The starting design is a nanobody, a single antibody domain, modelled against a DnaA-like protein from Pedobacter.

Target sequence, possibly one domain of the protein: MKPVHIMEMVAEVCGVTTADMQGASRLPDILFAKYITVMILTEDQTADSEIIALFPKHNRIGILYHCRDAFNDLILYNRLFKNWYLESIKRLGDD

Starting nanobody: QVQLVESGGGLVQAGGSLRLSCTASGRYFRIFAFAWFRQAPGKERDRVSAISSNGGTTWYHDSVKGRFTISRDNAKNTVYLQMNSLKPEDTAVYYCAAPALFSLTRPEDYLYWGQGTQVTVSS

Predicted starting complex, target first:
Amino acid sequence: MKPVHIMEMVAEVCGVTTADMQGASRLPDILFAKYITVMILTEDQTADSEIIALFPKHNRIGILYHCRDAFNDLILYNRLFKNWYLESIKRLGDD
Amino acid sequence: QVQLVESGGGLVQAGGSLRLSCTASGRYFRIFAFAWFRQAPGKERDRVSAISSNGGTTWYHDSVKGRFTISRDNAKNTVYLQMNSLKPEDTAVYYCAAPALFSLTRPEDYLYWGQGTQVTVSS
């Protein structure tokens, strides 16, 4: 599945739009969708440059480090975030 | 969809070895971490070993360190558990499970489970 299609699927799971994810919004649900997308693409071994290209407002490697750090924290303590990640993974496994 | 099938279980004498295999169906094997769990009669499922999606990080329960080795072959969609120096206390049904983000340890965080393969270690 192409990186943009993974982002679209995660947006659907989290109840946000890809336009919001690619914009400057800092709303929690949009941030959660970004973090999940970056981590799934990281696990799928997508090149960092391809992941950065999905987020044109941030065009820096630092966005990836932030997303990965935020994911690692939220996955341990935030039940909604964990459930959205697991649902996203389930959709990939079911597809 | 992902379906997990274990094989390689059986009866073996103490000190012996077995290699368990877990073959996964589906197109996205490489994004999943995997774990092996085991369940002895009357006990809960315990996490035995885990491997990250790229195979670069592994984890072992203290009771199996140095004796068991987890590995994966993404080309064959297969996860392995090489079990050496087996002891009677290793007797259990062994389950392969995914998805496991490497850091998630509780069974309720795993979406896919195999049906299990029996390992019996006689004294």

All structures and outcomes here are computed predictions, untested by experiment. Residues are numbered sequentially along each chain, not by an antibody scheme.

The nanobody sits on a mostly helical surface, chiefly through its CDR1 and CDR3 loops. In CDR1, Y28, I31 and F32 cover a patch that includes target I89, L92 and G93, while R30 forms a salt bridge with target D44. In CDR3, L101 lies against target F71, I75 and Y85, D109 pairs with target K82, and Y112 hydrogen-bonds to target K90 and D94. Framework residues Q1 and V2 meet the target near its C-terminus.

## Trial 1: R30W and F32V

The CDR1 edits R30W and F32V rank lower than the start. Tryptophan cannot keep the salt bridge to target D44, and valine offers less surface than phenylalanine to target I89 and G93. The variant cannot be placed reliably, so either loss may be responsible.

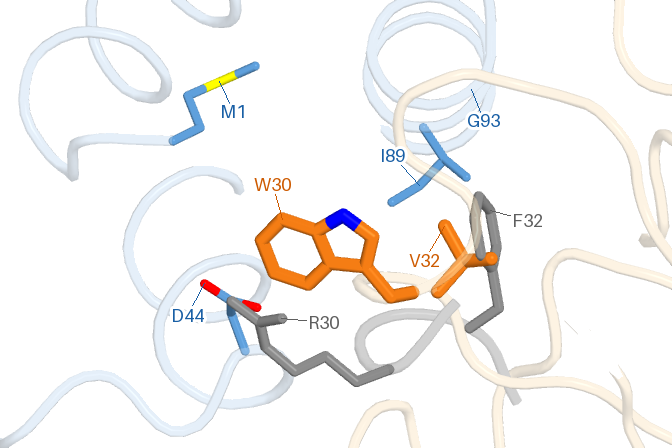
R30W and F32V near target D44, I89 and G93, with old side chains gray, new ones orange and target residues blue. Only one of the repeated predictions is pictured each time, with dashes for its possible hydrogen bonds; the text follows the consensus of the predictions, so the two can differ.

## Trial 2: F32D and Y112D

Pairing F32D in CDR1 with Y112D in CDR3 is predicted to be severely damaging. Both original rings rest against target G93, where the lack of a side chain lets flat groups approach the helix. Aspartates would bring charge to this surface and near acidic target D94, though no dependable pose confirms that explanation.

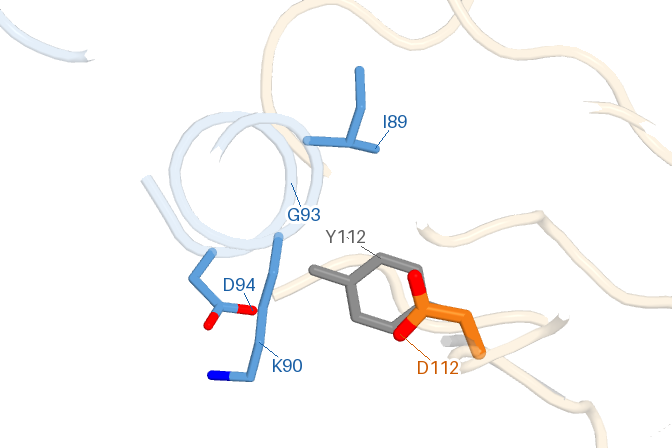
Y112D overlaid on the earlier pose, with target K90, G93 and D94.

## Trial 3: S53I and D109E

S53I in CDR2 and D109E in CDR3 are disfavored by the calculation. S53 only grazes target E43, while D109 pairs with target K82. Glutamate keeps the charge but lengthens its reach, and isoleucine adds bulk. With the variant's position uncertain, the contacts leave the drop unexplained.

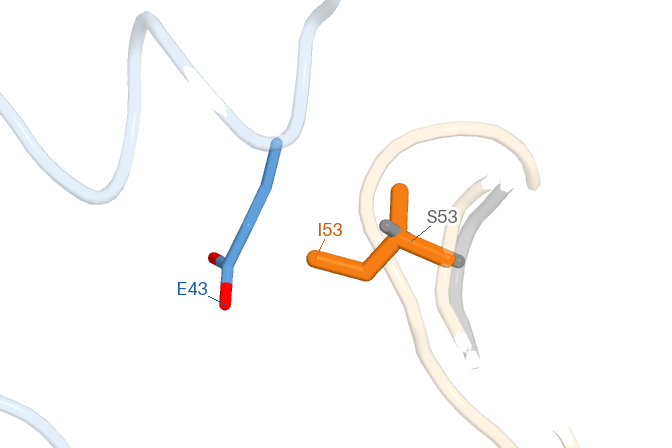
S53I overlaid on the earlier pose, beside target E43.

## Trial 4: F32I and Y112N

With F32I and Y112N, the design ranks far lower, and no reliable pose emerges. Isoleucine stays hydrophobic and asparagine can hydrogen-bond, but neither has a flat ring to lay over target G93. Shape and reach may therefore matter here, beyond simply avoiding charge.

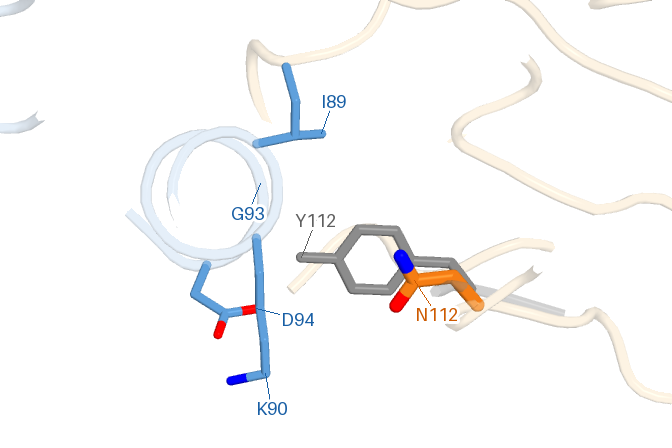
Y112N overlaid on the earlier pose, with target K90, G93 and D94.

## Trial 5: R30N and L101W

R30N and L101W are expected to reduce affinity. Asparagine gives up the charge pairing with target D44, and tryptophan may be too large for leucine's place among target F71, I75 and Y85. Both readings are tentative because the modelled arrangement is uncertain.

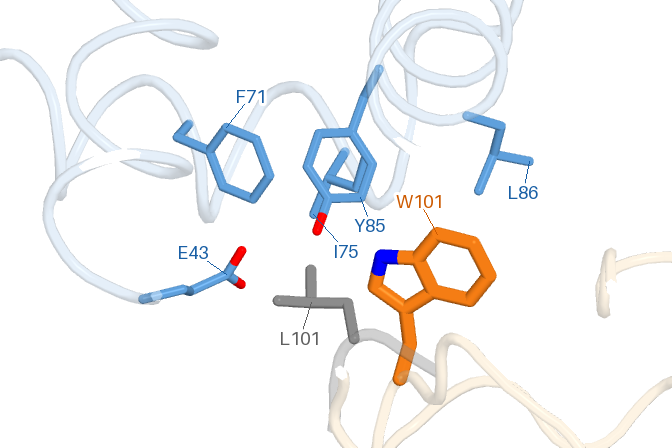
L101W overlaid on the earlier pose, among target F71, I75 and Y85.

## Trial 6: I31W and L101V

The calculation strongly disfavors I31W with L101V and finds no convincing pose. I31 fits against target E43, D44 and L92, where tryptophan could be crowded. Valine at 101 may fall short of target I75 and Y85. The starting design remains the best design so far.

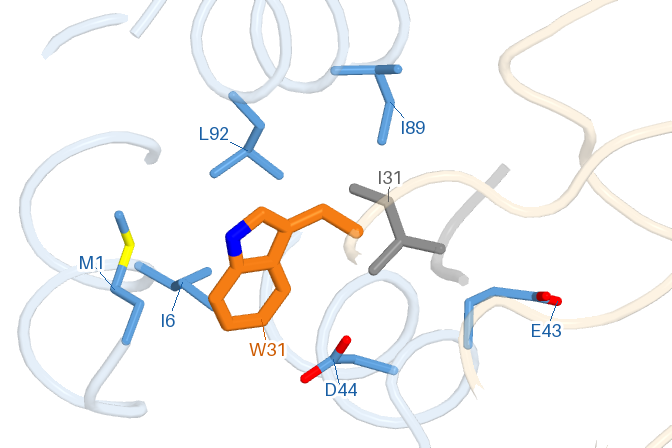
I31W with target E43, D44, I89 and L92.

## Trial 7: P99A and L104F

The CDR3 edits P99A and L104F are predicted to be highly advantageous, and both are carried forward. L104 touches target K82, whereas phenylalanine also reaches target L86, plausibly burying more hydrophobic surface. Position 99 makes no consistent contact before or after, but removing proline may let the loop adjust, so the credit cannot be divided.

Binder Y112 gains a hydrogen bond to the backbone of target D94. The salt bridge from binder D109 to target K82 disappears, suggesting that it is dispensable.

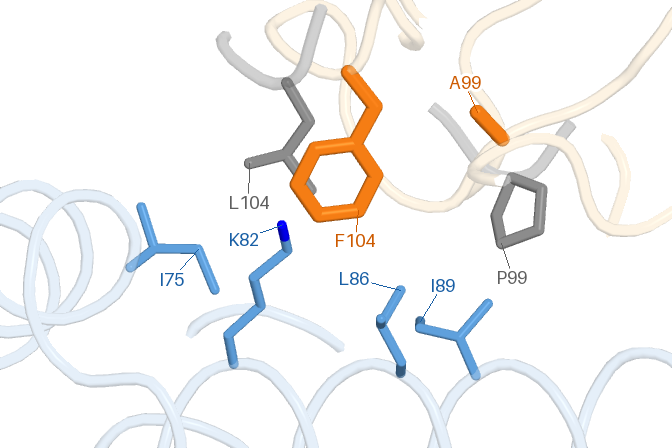
L104F and P99A with target K82, L86 and I89.

## Trial 8: R30S and A100G

R30S in CDR1 and A100G in CDR3 rank higher and join the best design so far. Serine trades arginine's contacts with target D44 and Q45 for a hydrogen bond to the backbone of target E43, and binder R27 takes over the salt bridge to D44.

Glycine loses alanine's backbone hydrogen bond to target Y85 and its close fit against Y85 and I89. Neighboring binder L101, however, leaves target F71 and gains K82 and L86. The benefit may come from these rearrangements around the edits.

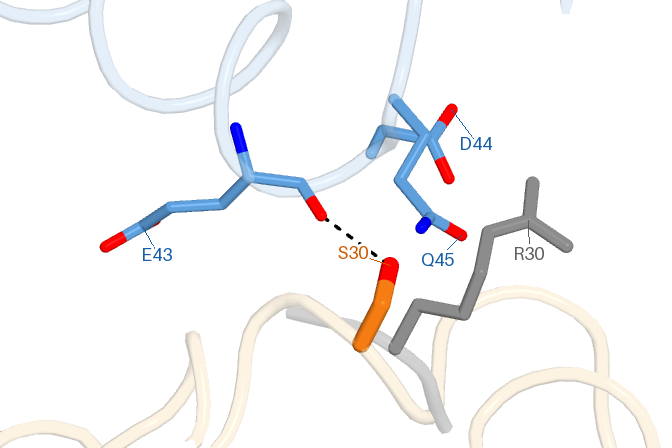
R30S beside target E43, D44 and Q45.

## Trial 9: Y28W and V53 from serine (S53V)

Y28W in CDR1 and S53V in CDR2 are expected to enhance affinity, and both are kept. Tryptophan retains tyrosine's contact with target D44 and L92, lies against M1, reaches I6 and hydrogen-bonds to the backbone of L92. Binder R27 now makes the hydrogen bond to the backbone of target M1 in place of Y28. Valine settles against target E43, which serine only brushes. Fuller packing at either site could explain the gain.

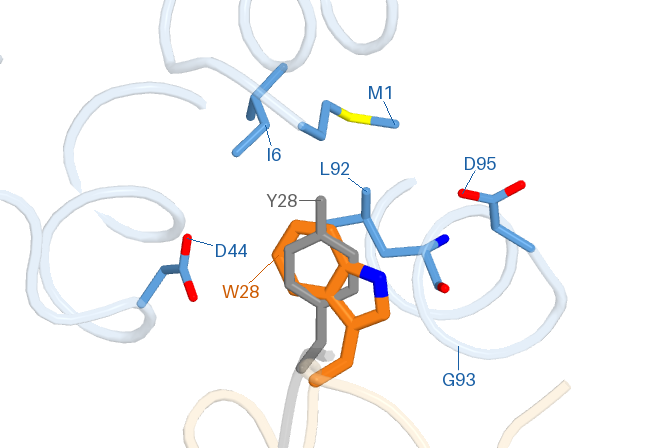
Y28W with target M1, I6, D44 and L92.

## Trial 10: R27I and F32L

R27I with F32L ranks far below the best design so far. Isoleucine cannot reproduce arginine's side-chain bonding to target M1 and D44, and leucine removes the ring over target I89 and G93. Without a trustworthy pose, the two effects cannot be separated.

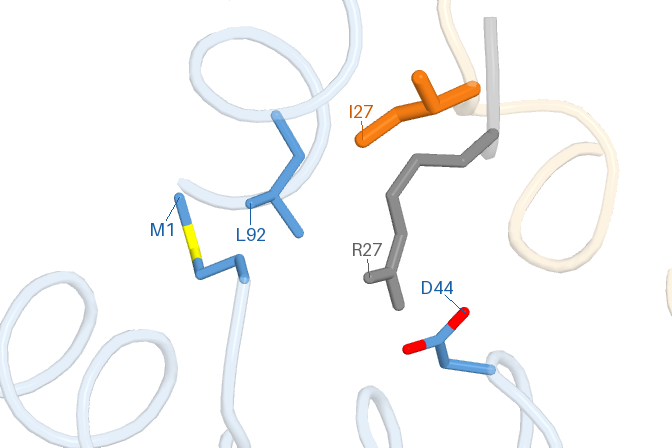
R27I overlaid on the earlier pose, with target M1 and D44.

## Trial 11: V53W and L101S

V53W and L101S are predicted to be damaging. Tryptophan adds target T42 to the contact with E43, but serine abandons leucine's packing against target K82, Y85 and L86 and scarcely reaches I75. Binder F104 picks up target I75 and binder G100 bonds to Y85, yet binder F32, L111 and Y112 lose contacts with target G93 or K90. Binder R106 also nears the like-charged target K82. Emptying the leucine's hydrophobic site is a plausible cause, though it is not isolated.

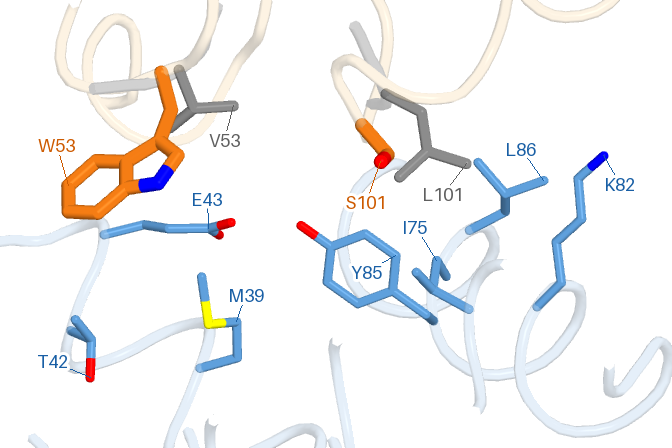
L101S and V53W with target T42, E43, I75, K82, Y85 and L86.

## Trial 12: I31L and L111R

A large predicted loss of affinity follows I31L and L111R, and the pose becomes uncertain. Leucine branches differently from isoleucine and may fit less well among target E43, D44, I89 and L92. In CDR3, L111 rests against target K90, so arginine would put one positive charge beside another.

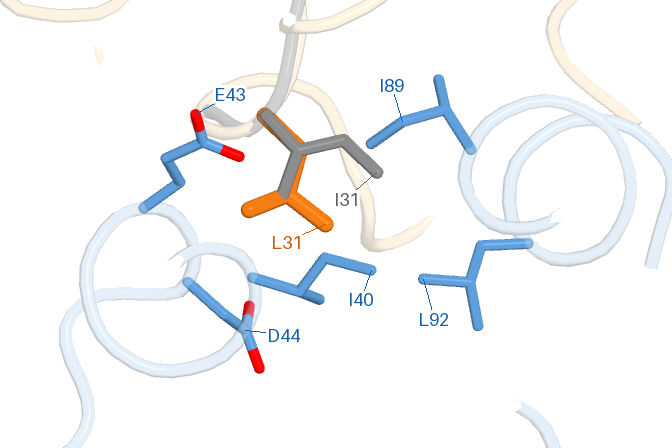
I31L overlaid on the earlier pose, with target E43, D44, I89 and L92.

## Trial 13: L101P and Y112R

L101P and Y112R are heavily disfavored, with no well-defined complex. Proline constrains CDR3 and lacks leucine's reach toward target I75 and Y85. Arginine could in principle pair with target D94, but is unlikely to copy the way tyrosine covers G93 while bonding to K90 and D94.

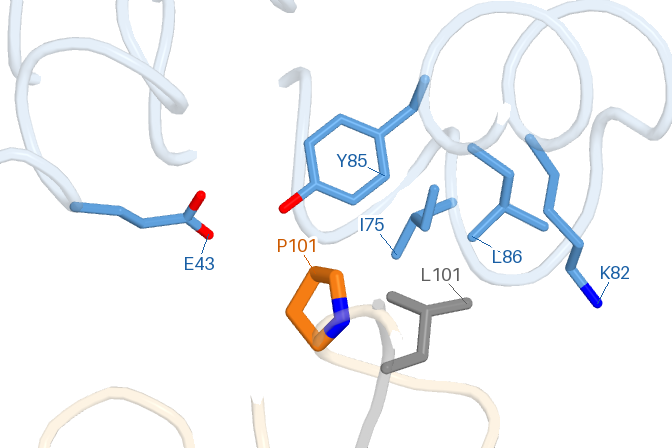
L101P overlaid on the earlier pose, with target I75, K82, Y85 and L86.

## Trial 14: R27D and I31E

The design carrying R27D and I31E ranks much lower. The first edit reverses the charge facing target D44, and the second puts an acid into a snug site bordered by target E43 and D44. Repulsion is a reasonable inference, although the variant has no secure placement.

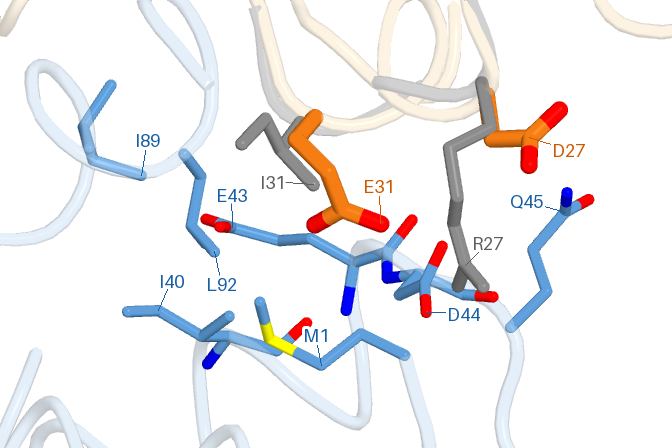
I31E and R27D overlaid on the earlier pose, with target M1, E43, D44 and L92.

## Trial 15: S30R and Y112H

S30R with Y112H is predicted to be very damaging. Arginine recovers its salt bridge to target D44 and its contact with Q45, replacing serine's bond to E43. Histidine only skims target G93 and D94 and loses tyrosine's hydrogen bonds. Since earlier designs accommodate R30, the shorter ring at 112 is the likelier culprit, though this pair cannot prove it.

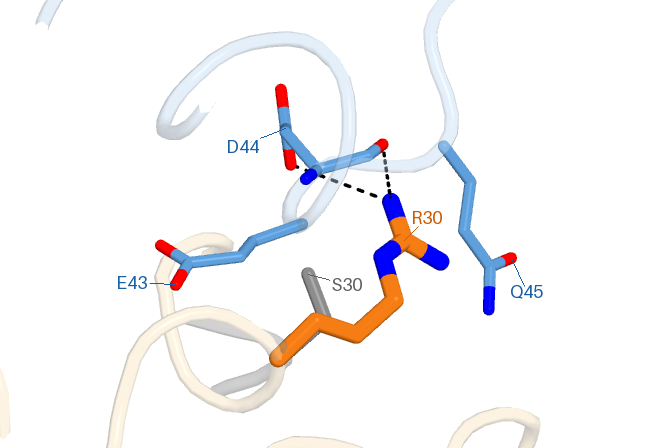
S30R beside target E43, D44 and Q45.

## Trial 16: I31M and Y112E

I31M and Y112E rank far lower and yield no credible pose. Flexible methionine may fill the site by target I89 and L92 less firmly than isoleucine. Glutamate removes the ring over target G93 and brings a negative charge toward target D94.

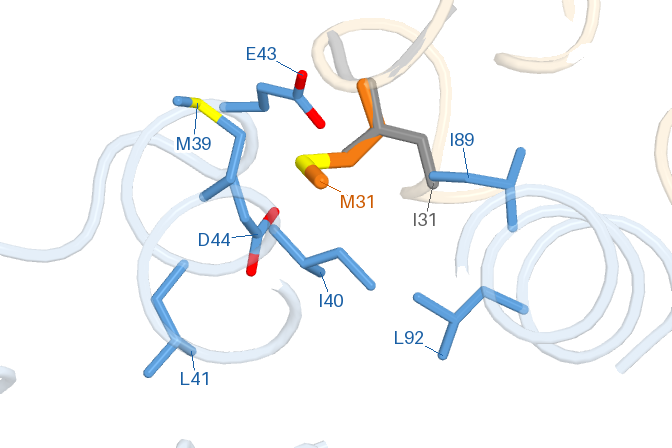
I31M overlaid on the earlier pose, with target E43, D44, I89 and L92.

## Trial 17: W28N and G100V

W28N and G100V are expected to reduce affinity sharply. Asparagine is too small to span target M1, I6 and L92 as tryptophan does. G100 lies lightly against target Y85, L86 and I89, where a branched valine could crowd the helix or strain the loop. The pose is too uncertain to tell.

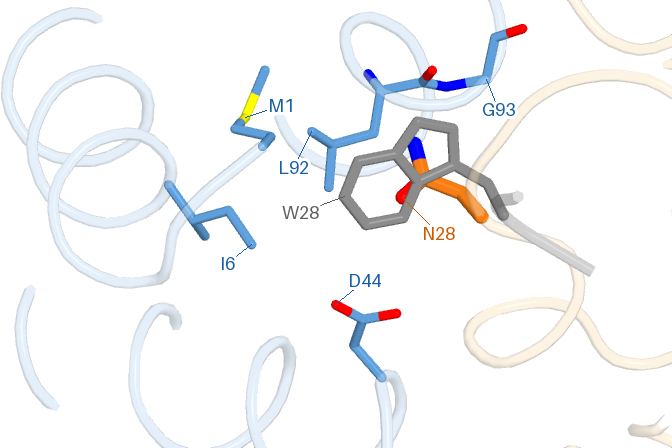
W28N overlaid on the earlier pose, with target M1, I6, D44 and L92.

## Trial 18: S30G and F104M

S30G and F104M are predicted to be tolerated, ranking about level with the best design so far, which stays in place. Glycine loses serine's hydrogen bond to target E43, and methionine makes only glancing contact with target K82 and L86. Neither the serine's bond nor the ring at 104 appears essential.

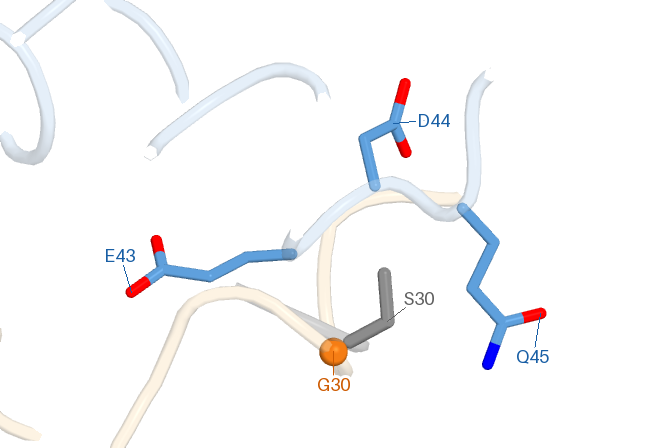
S30G beside target E43, D44 and Q45.

## Trial 19: F32V and F104P

The calculation strongly disfavors F32V with F104P and cannot place the variant reliably. Valine again shrinks the cover over target I89 and G93. Proline replaces the ring against target L86 and may distort CDR3, a risk that methionine does not pose.

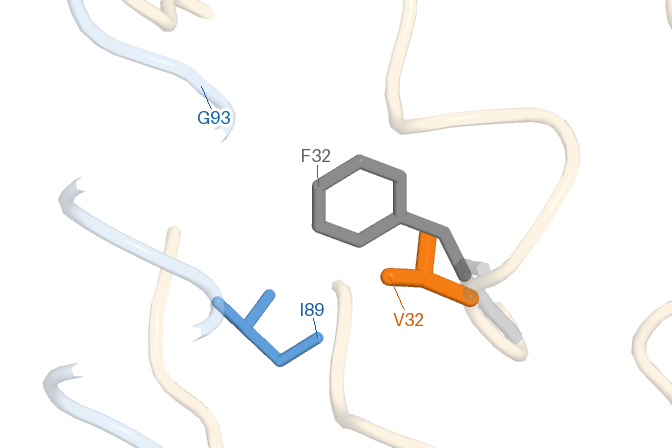
F32V with target I89 and G93.

## What this target wants

The best design overall comes from trial 9. It carries Y28W, R30S, S53V, P99A, A100G and L104F, ranks far above the start, and has a confidently predicted interface.

Final nanobody: QVQLVESGGGLVQAGGSLRLSCTASGRWFSIFAFAWFRQAPGKERDRVSAISVNGGTTWYHDSVKGRFTISRDNAKNTVYLQMNSLKPEDTAVYYCAAAGLFSFTRPEDYLYWGQGTQVTVSS

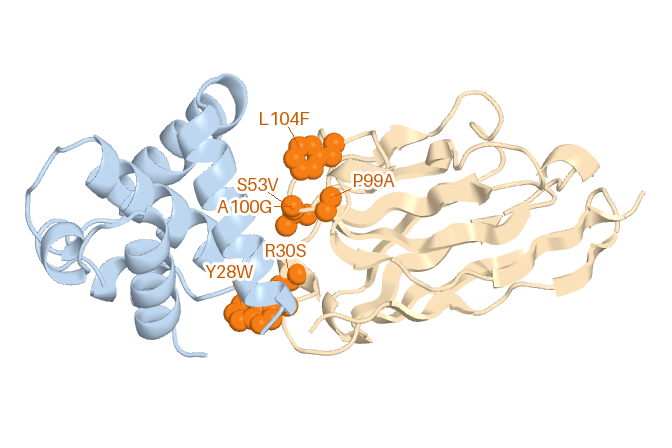
The whole final complex, with the target pale blue, the binder pale orange and side chains that differ from the start as orange spheres.

The predictions favor close hydrophobic and aromatic cover of the target's C-terminal helix and its surroundings. On the binder, that means a large ring at 28 reaching target M1, I6 and L92, isoleucine at 31, phenylalanine at 32 over target I89 and G93, and leucine at 101 against target I75, Y85 and L86. Tyrosine at 112 combines a ring over target G93 with hydrogen bonds to K90 and D94. Every variant that replaces I31, F32, L101 or Y112 ranks lower, although each also carries a second edit.

Around this core, the predictions favor arginine at 27 facing target D44, small residues at 30, 99 and 100, valine at 53 against target E43, and a sizeable hydrophobic side chain at 104 near target L86. They argue against acids near target E43, D44 and D94, a positive charge beside target K90, prolines at binder 101 or 104, and shrinking the rings at binder 28, 32 and 112.